# Side-chain requirements of a nanobody against a Roadblock/LAMTOR2 domain

The site considered here, on a Roadblock/LAMTOR2 domain-containing protein from Gammaproteobacteria, poses a mixed chemical problem. A strand offers backbone hydrogen bonds, a neighbouring helix mingles charged, polar and nonpolar side chains, and a largely hydrophobic tail ends the chain. All structures and binding effects described here come from computation rather than experiment.

Target sequence: MALSKQLTSDLHQLFIEYAENDYALDMISLATTDGFPVHHFSRLHDELDIETMAAAASTLYSVSNAVAKQILSKQFKITFIESEQGNIAFVSLKINDQDFVLSMSASNAMNIANLRLLINRLATKICTLDLPNIA

Starting nanobody: EVQLVESGGGLVQPGGSLRLSCAASGFTSDDYEDSWVRQAPGKGLEWVATISQDGSYIDYVDSVKGRFTISRDNAKKSLYLQMNSLRAEDTAVYYCARIVLGSIIEMYRGQGTLVTVSS

Modelled complex:
């Protein structure tokens, strides 16, 4: 699925803005929930496989959602992976009536609470780039 | 049945002021952020300002900094945009938006209120 040229340009500027404001951020990725990459930013080495990352984000979203809703009878919100070198967060958001997974990775210089705040703020900004559902 | 209802738009001369209000009702989640977004004639949607649910985080697009103030009153379930020093380029339909941080982060908006800045 392709986003409009204007939306793609806005996403690029927004990802750069977030990365320039906090150097602990090392990766930002937007993908469809079925695993197709849409837009990304990375400070990591060029060996990052964007298609594999998008597929992994999609799988992680699906499993996290299933555990929360179908096994625990709870609403899913966010998934974290805590590693020895930093943390990764995953949230789902809607753009143009389609669902996406937003991923954000940061070094240990950023704690999980701040990563949660930043990914939610970025998701909020992304939602405001397109015409929303009428309440 | 969630609702967001904007009011306060109108015709104003350059340099003038308007205060937009947005009443929210029917939302069951207390995990959200609110924004004002606008759409000028023939253009796409532009984010204007965001405020967190507790008011601790506020941000503005550069073109309105120093002129616009976003605020909220949680007791009245209301969001406001004070617009000062208005310019012709501020002419747009202004939407109140609520981004609910649920299982799928999703934006809801009202019907919009028209602000026209013209002599």
């Amino acid at each position: 699925m392709a986003l409009s040229k204007q939306l793609t340009s806005d996403l690029h500027q927004l990802f750069i803005e977030y990365a320039e404001n906090d150097y602990a951020l090392d990766m930002i990725s937007l993908a469809t929930t079925d695993g197709f990459p849409v837009h990304h930013f990375s400070r990591l080495h060029d060996e990052l496989d964007i298609e594999t990352m998008a597929a992994a984000a999609s799988t992680l979203y699906s499993v996290s959602n299933a555990v929360a809703k179908q096994i625990l009878s709870k609403q899913f919100k966010i998934t974290f992976i805590e590693s020895e070198q930093g943390n990764i967060a995953f949230v789902s958001l809607k753009i143009n009536d389609q669902d996406f997974v937003l991923s954000m990775s940061a070094s240990n210089a950023m704690n999980i609470a701040n990563l949660r705040l930043l990914i939610n703020r970025l998701a909020t900004k992304i939602c405001t780039l397109d015409l929303p559902n009428i309440a | 049945e969630v609702q967001l209802v904007e009011s306060g738009g109108g015709l104003v001369q350059p340099g003038g002021s308007l205060r937009l209000s947005c009443a929210a009702s029917g939302f069951t989640s207390d995990d959200y952020e609110d924004s004002w977004v606008r759409q000028a004639p023939g253009k796409g949607l532009e984010w204007v300002a965001t405020i967190s649910q507790d008011g601790s985080y506020i941000d503005y697009v550069d073109s309105v900094k120093g002129r616009f103030t976003i605020s909220r009153d949680n007791a009245k379930k209301s969001l406001y945009l004070q617009m000062n020093s208005l310019r012709a380029e501020d002419t747009a339909v202004y939407y109140c938006a609520r981004i609910v941080l649920g299982s799928i982060i999703e934006m809801y908006r009202g019907q919009g209120t028209l602000v026209t800045v013209s002599s």

Residues are numbered sequentially along each chain, not by an antibody convention. All mutations are in the binder, whose three variable loops are CDR1 to CDR3.

## Round 1: Y57W and I105S

Once Y57W in CDR2 and I105S in CDR3 are made, the binder is predicted to grip far more loosely than the starting design. Originally, Y57 rests against target R121, and I105 against target V91, L93 and A123. The variant cannot be placed reliably. Serine plausibly leaves that nonpolar patch uncovered, but the two mutations are not tested separately.

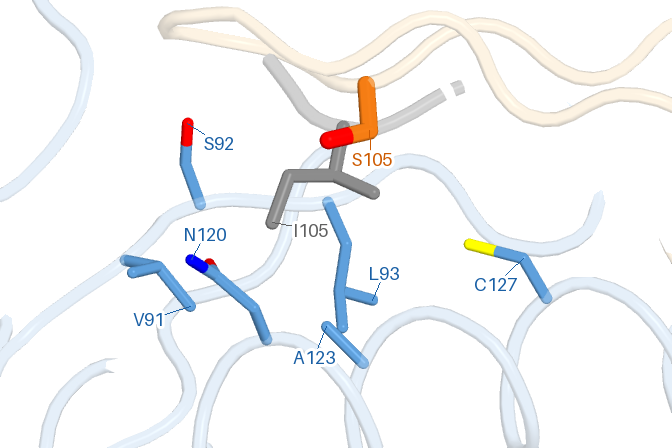
I105S near target V91, L93 and A123, with the old side chain gray, the new one orange and target residues blue. In every panel, a dashed line is a polar contact in that particular model; the text goes by what most predictions agree on, which may be fewer bonds.

## Round 2: I105F

Given I105F, binding is expected to diminish. Phenylalanine keeps isoleucine's contacts, including backbone hydrogen bonds to target S92 and K94, and also reaches target N120 and T124. The ring may fit awkwardly despite touching more, and the starting sequence remains the working design.

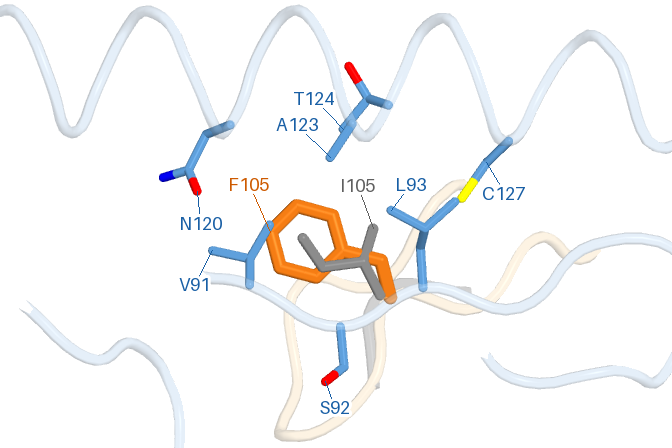
I105F among target V91, L93, N120, A123 and T124.

## Round 3: S35Y

The S35Y variant, altered in CDR1, is predicted to be the weaker binder. Serine only grazes target T124 and T128. Tyrosine settles against T128, but binder V37, W47 and Y57 lose target T128, K125 and R121, respectively, suggesting that its bulk displaces its neighbours.

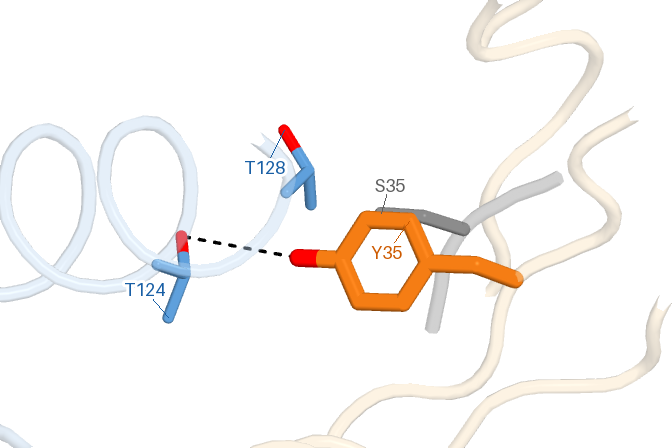
S35Y beside target T124 and T128.

## Round 4: L101F

With L101F in CDR3, the modelled grip tightens, and the mutation enters the working design. Both side chains lie against target N120, and binder I105 gains contact with target S92. A flat ring may cover the asparagine amide better than branched leucine does.

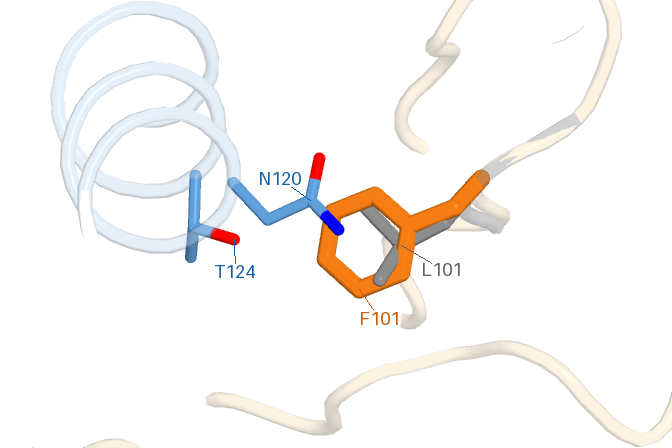
L101F beside target N120 and T124.

## Round 5: E33Y and S103A

Given E33Y in CDR1 and S103A in CDR3, predicted binding improves, and both are kept. Position 33 trades a hydrogen bond to target T124 for packing against both R121 and T124. Alanine preserves serine's contact and backbone hydrogen bond with target F76. Tyrosine's broad face is a plausible source of the gain, although neither mutation is isolated.

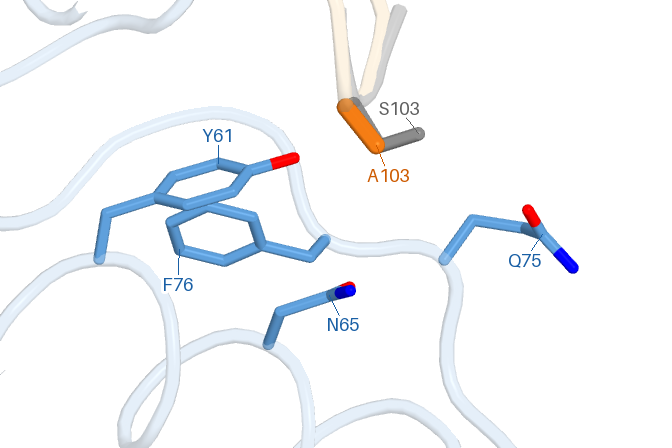
S103A near target Y61, N65, Q75 and F76.

## Round 6: Y57F and I99Y

Built from the working design, the Y57F and I99Y variant is computed to be much the weaker binder. F57 still meets target R121. In CDR3, Y99 keeps target T124 and adds C127 and a hydrogen bond to T128. However, binder W47 loses T128, and binder V2 and L4 leave target A135, so the larger residue may unsettle the framework contacts.

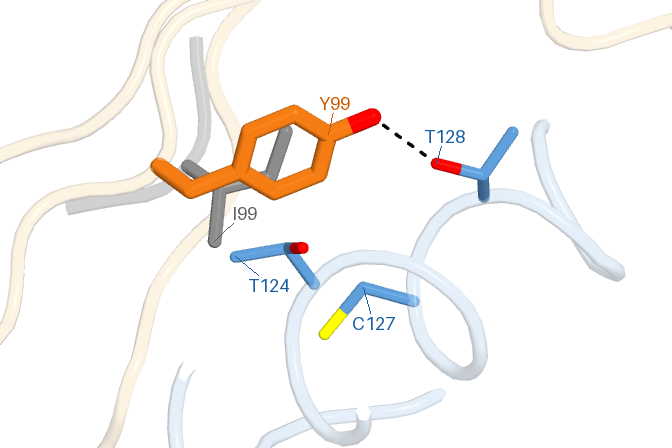
I99Y beside target T124, C127 and T128.

## Round 7: I105L

Once I105L is made, the predicted grip is far looser. Leucine retains the backbone bonds and target L93 and A123, but no longer packs against V91 and S92. Tail contacts also lapse: binder V2 and L4 with target A135, and binder E106 with target N133. Since the two residues are isomers, shape appears to matter beyond hydrophobicity.

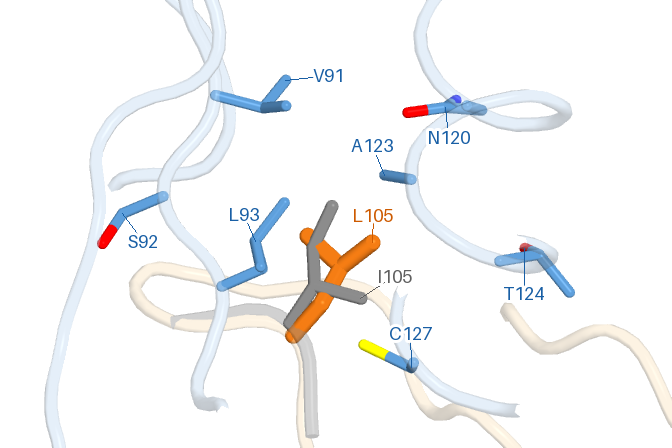
I105L among target V91, S92, L93 and A123.

## Round 8: F101Y

Given F101Y, binding is expected to fall sharply. The ring still meets target N120, while the same tail contacts disappear. The added hydroxyl may lack room or a polar partner, but the local contacts do not explain so large a loss.

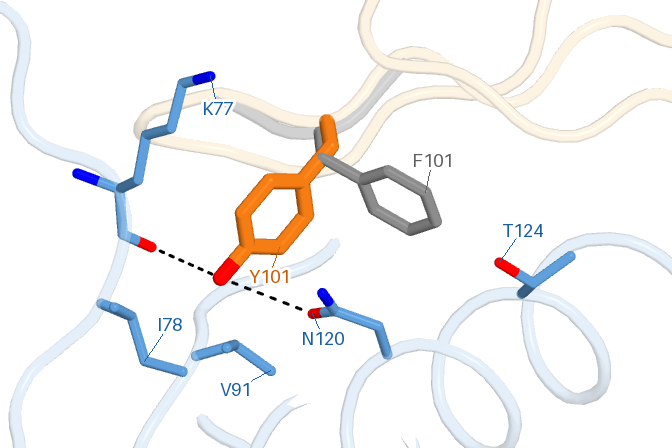
F101Y near target K77, I78, V91 and N120.

## Round 9: I105Q

The I105Q variant is predicted to be a far weaker binder than the working design. No dependable bound structure emerges. Glutamine would put a polar amide where isoleucine meets target V91, L93 and A123, probably giving up water without compensation.

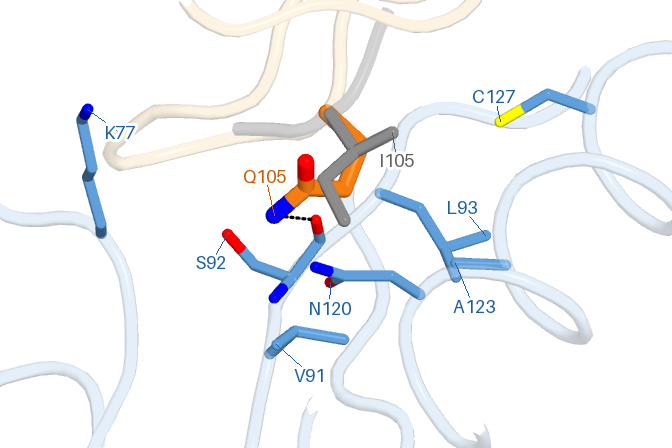
I105Q among target V91, S92, L93 and A123.

## Round 10: G102E

With G102E in CDR3, the modelled grip becomes much looser. Glycine skims target F76 and K77, and glutamate merely brushes these and Q75. Binder D59 gains a salt bridge to target K125, but the tail contacts are lost. The loop may need glycine's backbone freedom.

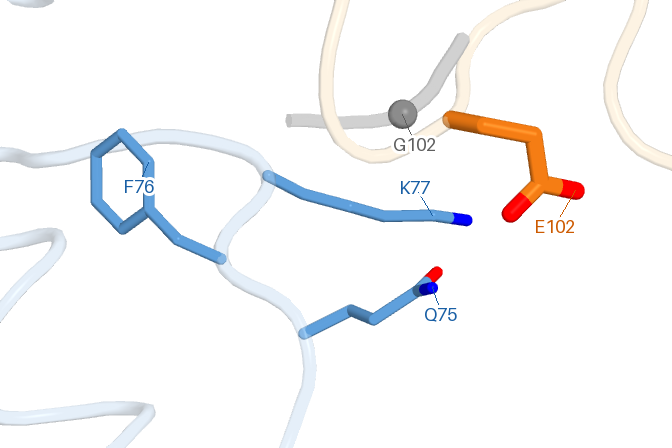
G102E near target Q75, F76 and K77.

## Round 11: Y57D and F101W

Given Y57D and F101W, computed binding is greatly diminished. D57 adds a salt bridge to the existing contact with target R121, and binder D59 pairs with target R121 and K125. W101 stays on target N120, while the tail contacts lapse. Tryptophan may be too large, and exposed salt bridges often contribute little, but the effects cannot be separated.

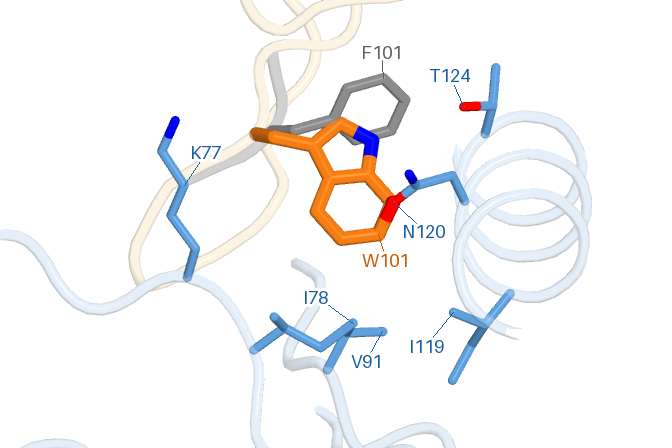
F101W near target I78, V91, I119 and N120.

## Round 12: F101E and E106N

The variant carrying F101E and E106N, both in CDR3, is predicted to bind far more weakly, and its placement is uncertain. It replaces the ring on target N120 with a charge, and shortens the residue that touches target K94 and hydrogen-bonds to N133. Either change could be responsible.

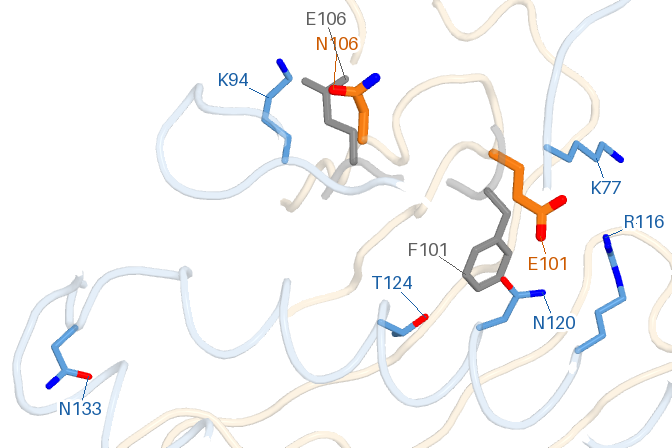
F101E and E106N with target K94, N120 and N133.

## Round 13: D31Q and M107H

Once D31Q in CDR1 and M107H in CDR3 are made, the binder is expected to hold far more loosely. Glutamine cannot reproduce the salt bridge to target K77, and histidine is more polar than the methionine lying against target C127, T128 and P132. Without a trustworthy complex, both explanations remain tentative.

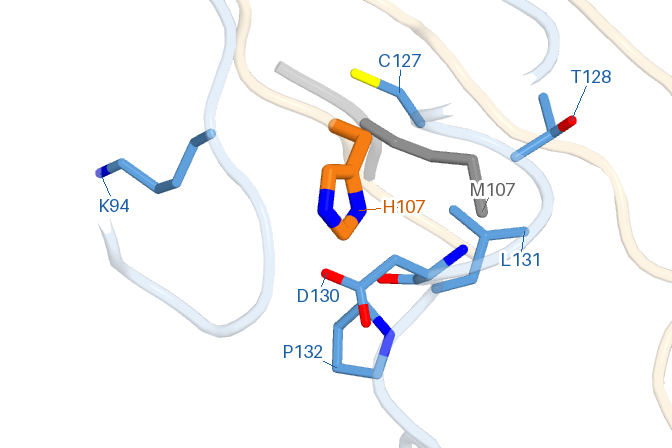
M107H near target C127, T128, L131 and P132.

## Round 14: S35T and Y57E

Given S35T and Y57E, predicted binding declines. Threonine, like serine, scarcely reaches target T128. Glutamate replaces tyrosine's packing against target R121 with a salt bridge, and the tail contacts are lost. In this combination too, pairing a charge with R121 brings no net benefit.

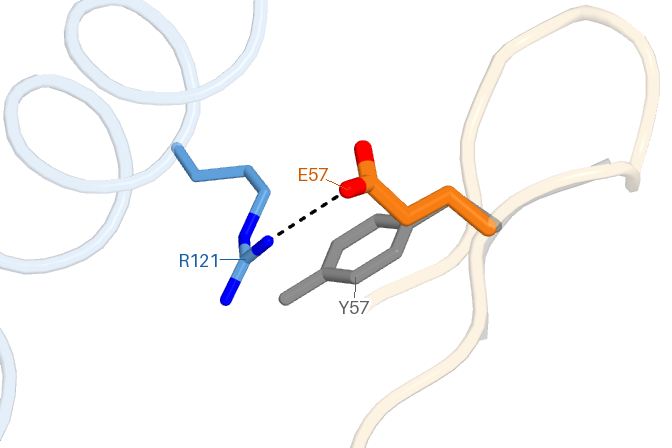
Y57E beside target R121.

## Round 15: A103M

The A103M variant is modelled as a weaker binder than the working design. Methionine keeps the backbone bond to target F76 but loses alanine's packing against it, along with the tail contacts. The position appears better suited to a short side chain.

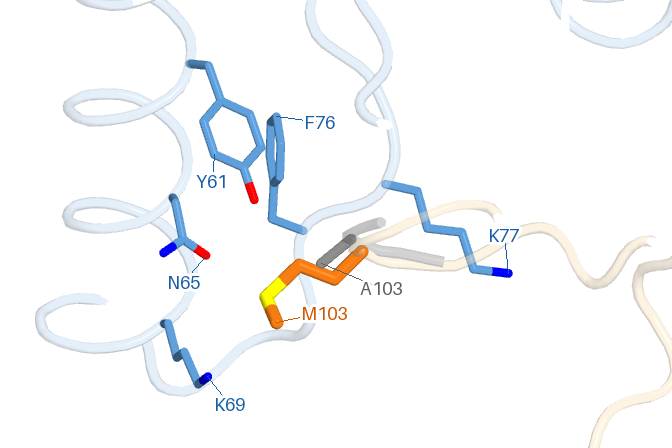
A103M near target Y61, N65, K69 and F76.

## Round 16: E106T and M107A

With E106T and M107A, the predicted grip tightens, and both join the working design. Threonine gives up glutamate's hydrogen bond to target N133 and only grazes K94. Alanine sheds methionine's contacts with target C127, T128 and P132, while its backbone bonds to N133. Binder V37 and A97 now meet target L131, and binder R109 leaves P132 and hydrogen-bonds to the L131 backbone. Together, the smaller residues may let the tail settle closer.

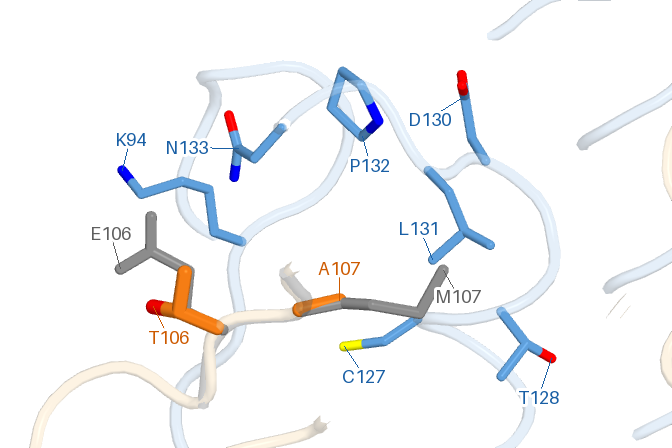
E106T and M107A with target K94, C127, L131 and N133.

## Round 17: F101T and A107T

Given F101T and A107T, binding is expected to drop steeply, and neither is kept. The bound arrangement is unresolved. Threonine removes the ring from target N120 and adds a branch at the position whose backbone bonds to target N133, so lost coverage, crowding or both may contribute.

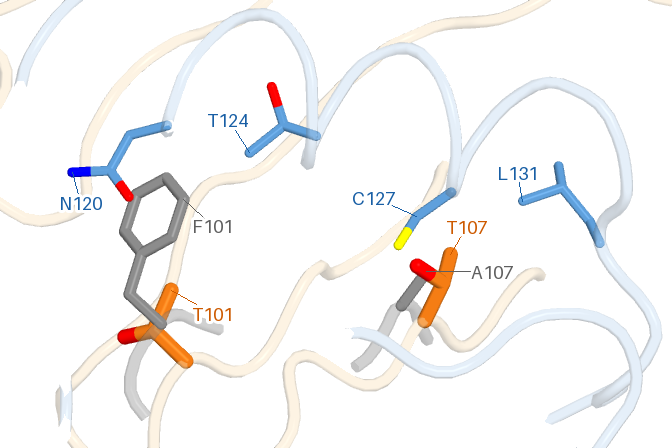
F101T and A107T with target N120, T124, C127 and L131.

## The resulting design and what the target favors

The best design is that of round 16. It carries E33Y, L101F, S103A, E106T and M107A, has a confidently modelled interface, and is predicted to bind far better than the starting nanobody.

Final sequence: EVQLVESGGGLVQPGGSLRLSCAASGFTSDDYYDSWVRQAPGKGLEWVATISQDGSYIDYVDSVKGRFTISRDNAKKSLYLQMNSLRAEDTAVYYCARIVFGAIITAYRGQGTLVTVSS

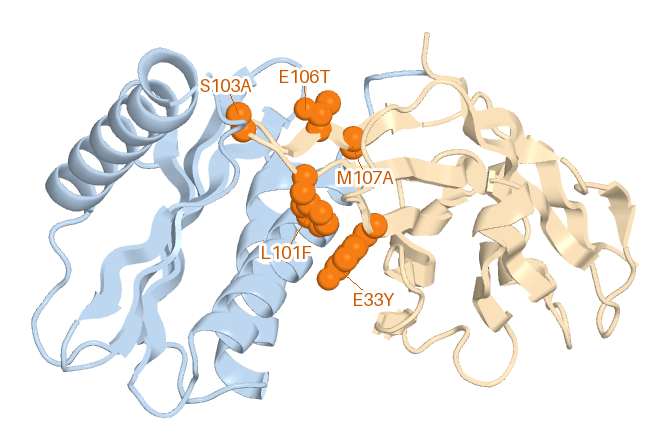
The final complex, with the target pale blue, the binder pale orange and side chains that differ from the start as orange spheres.

The predictions favor a CDR3 anchored by I105, which pairs its backbone with target S92 and K94 and packs against V91 and L93. Polar, aromatic and even isomeric replacements fare worse. Binder position 101 favors phenylalanine over leucine or tyrosine against target N120, position 102 favors glycine over glutamate, and position 103 favors a small residue beside target F76. Threonine and alanine at binder 106 and 107 are favored as a pair, with framework V2, L4, V37 and R109 holding the target's tail.

Along the target helix, the favored binder presents Y33 and Y57 to R121 and retains S35 and I99, while binder D31 pairs with target K77 in a nearby loop. The predictions argue against bulk at position 35 and, less certainly because those mutations come in pairs, against bulk at 99 or acids at 57. Added local contacts are not favored when they come at the expense of the fit elsewhere.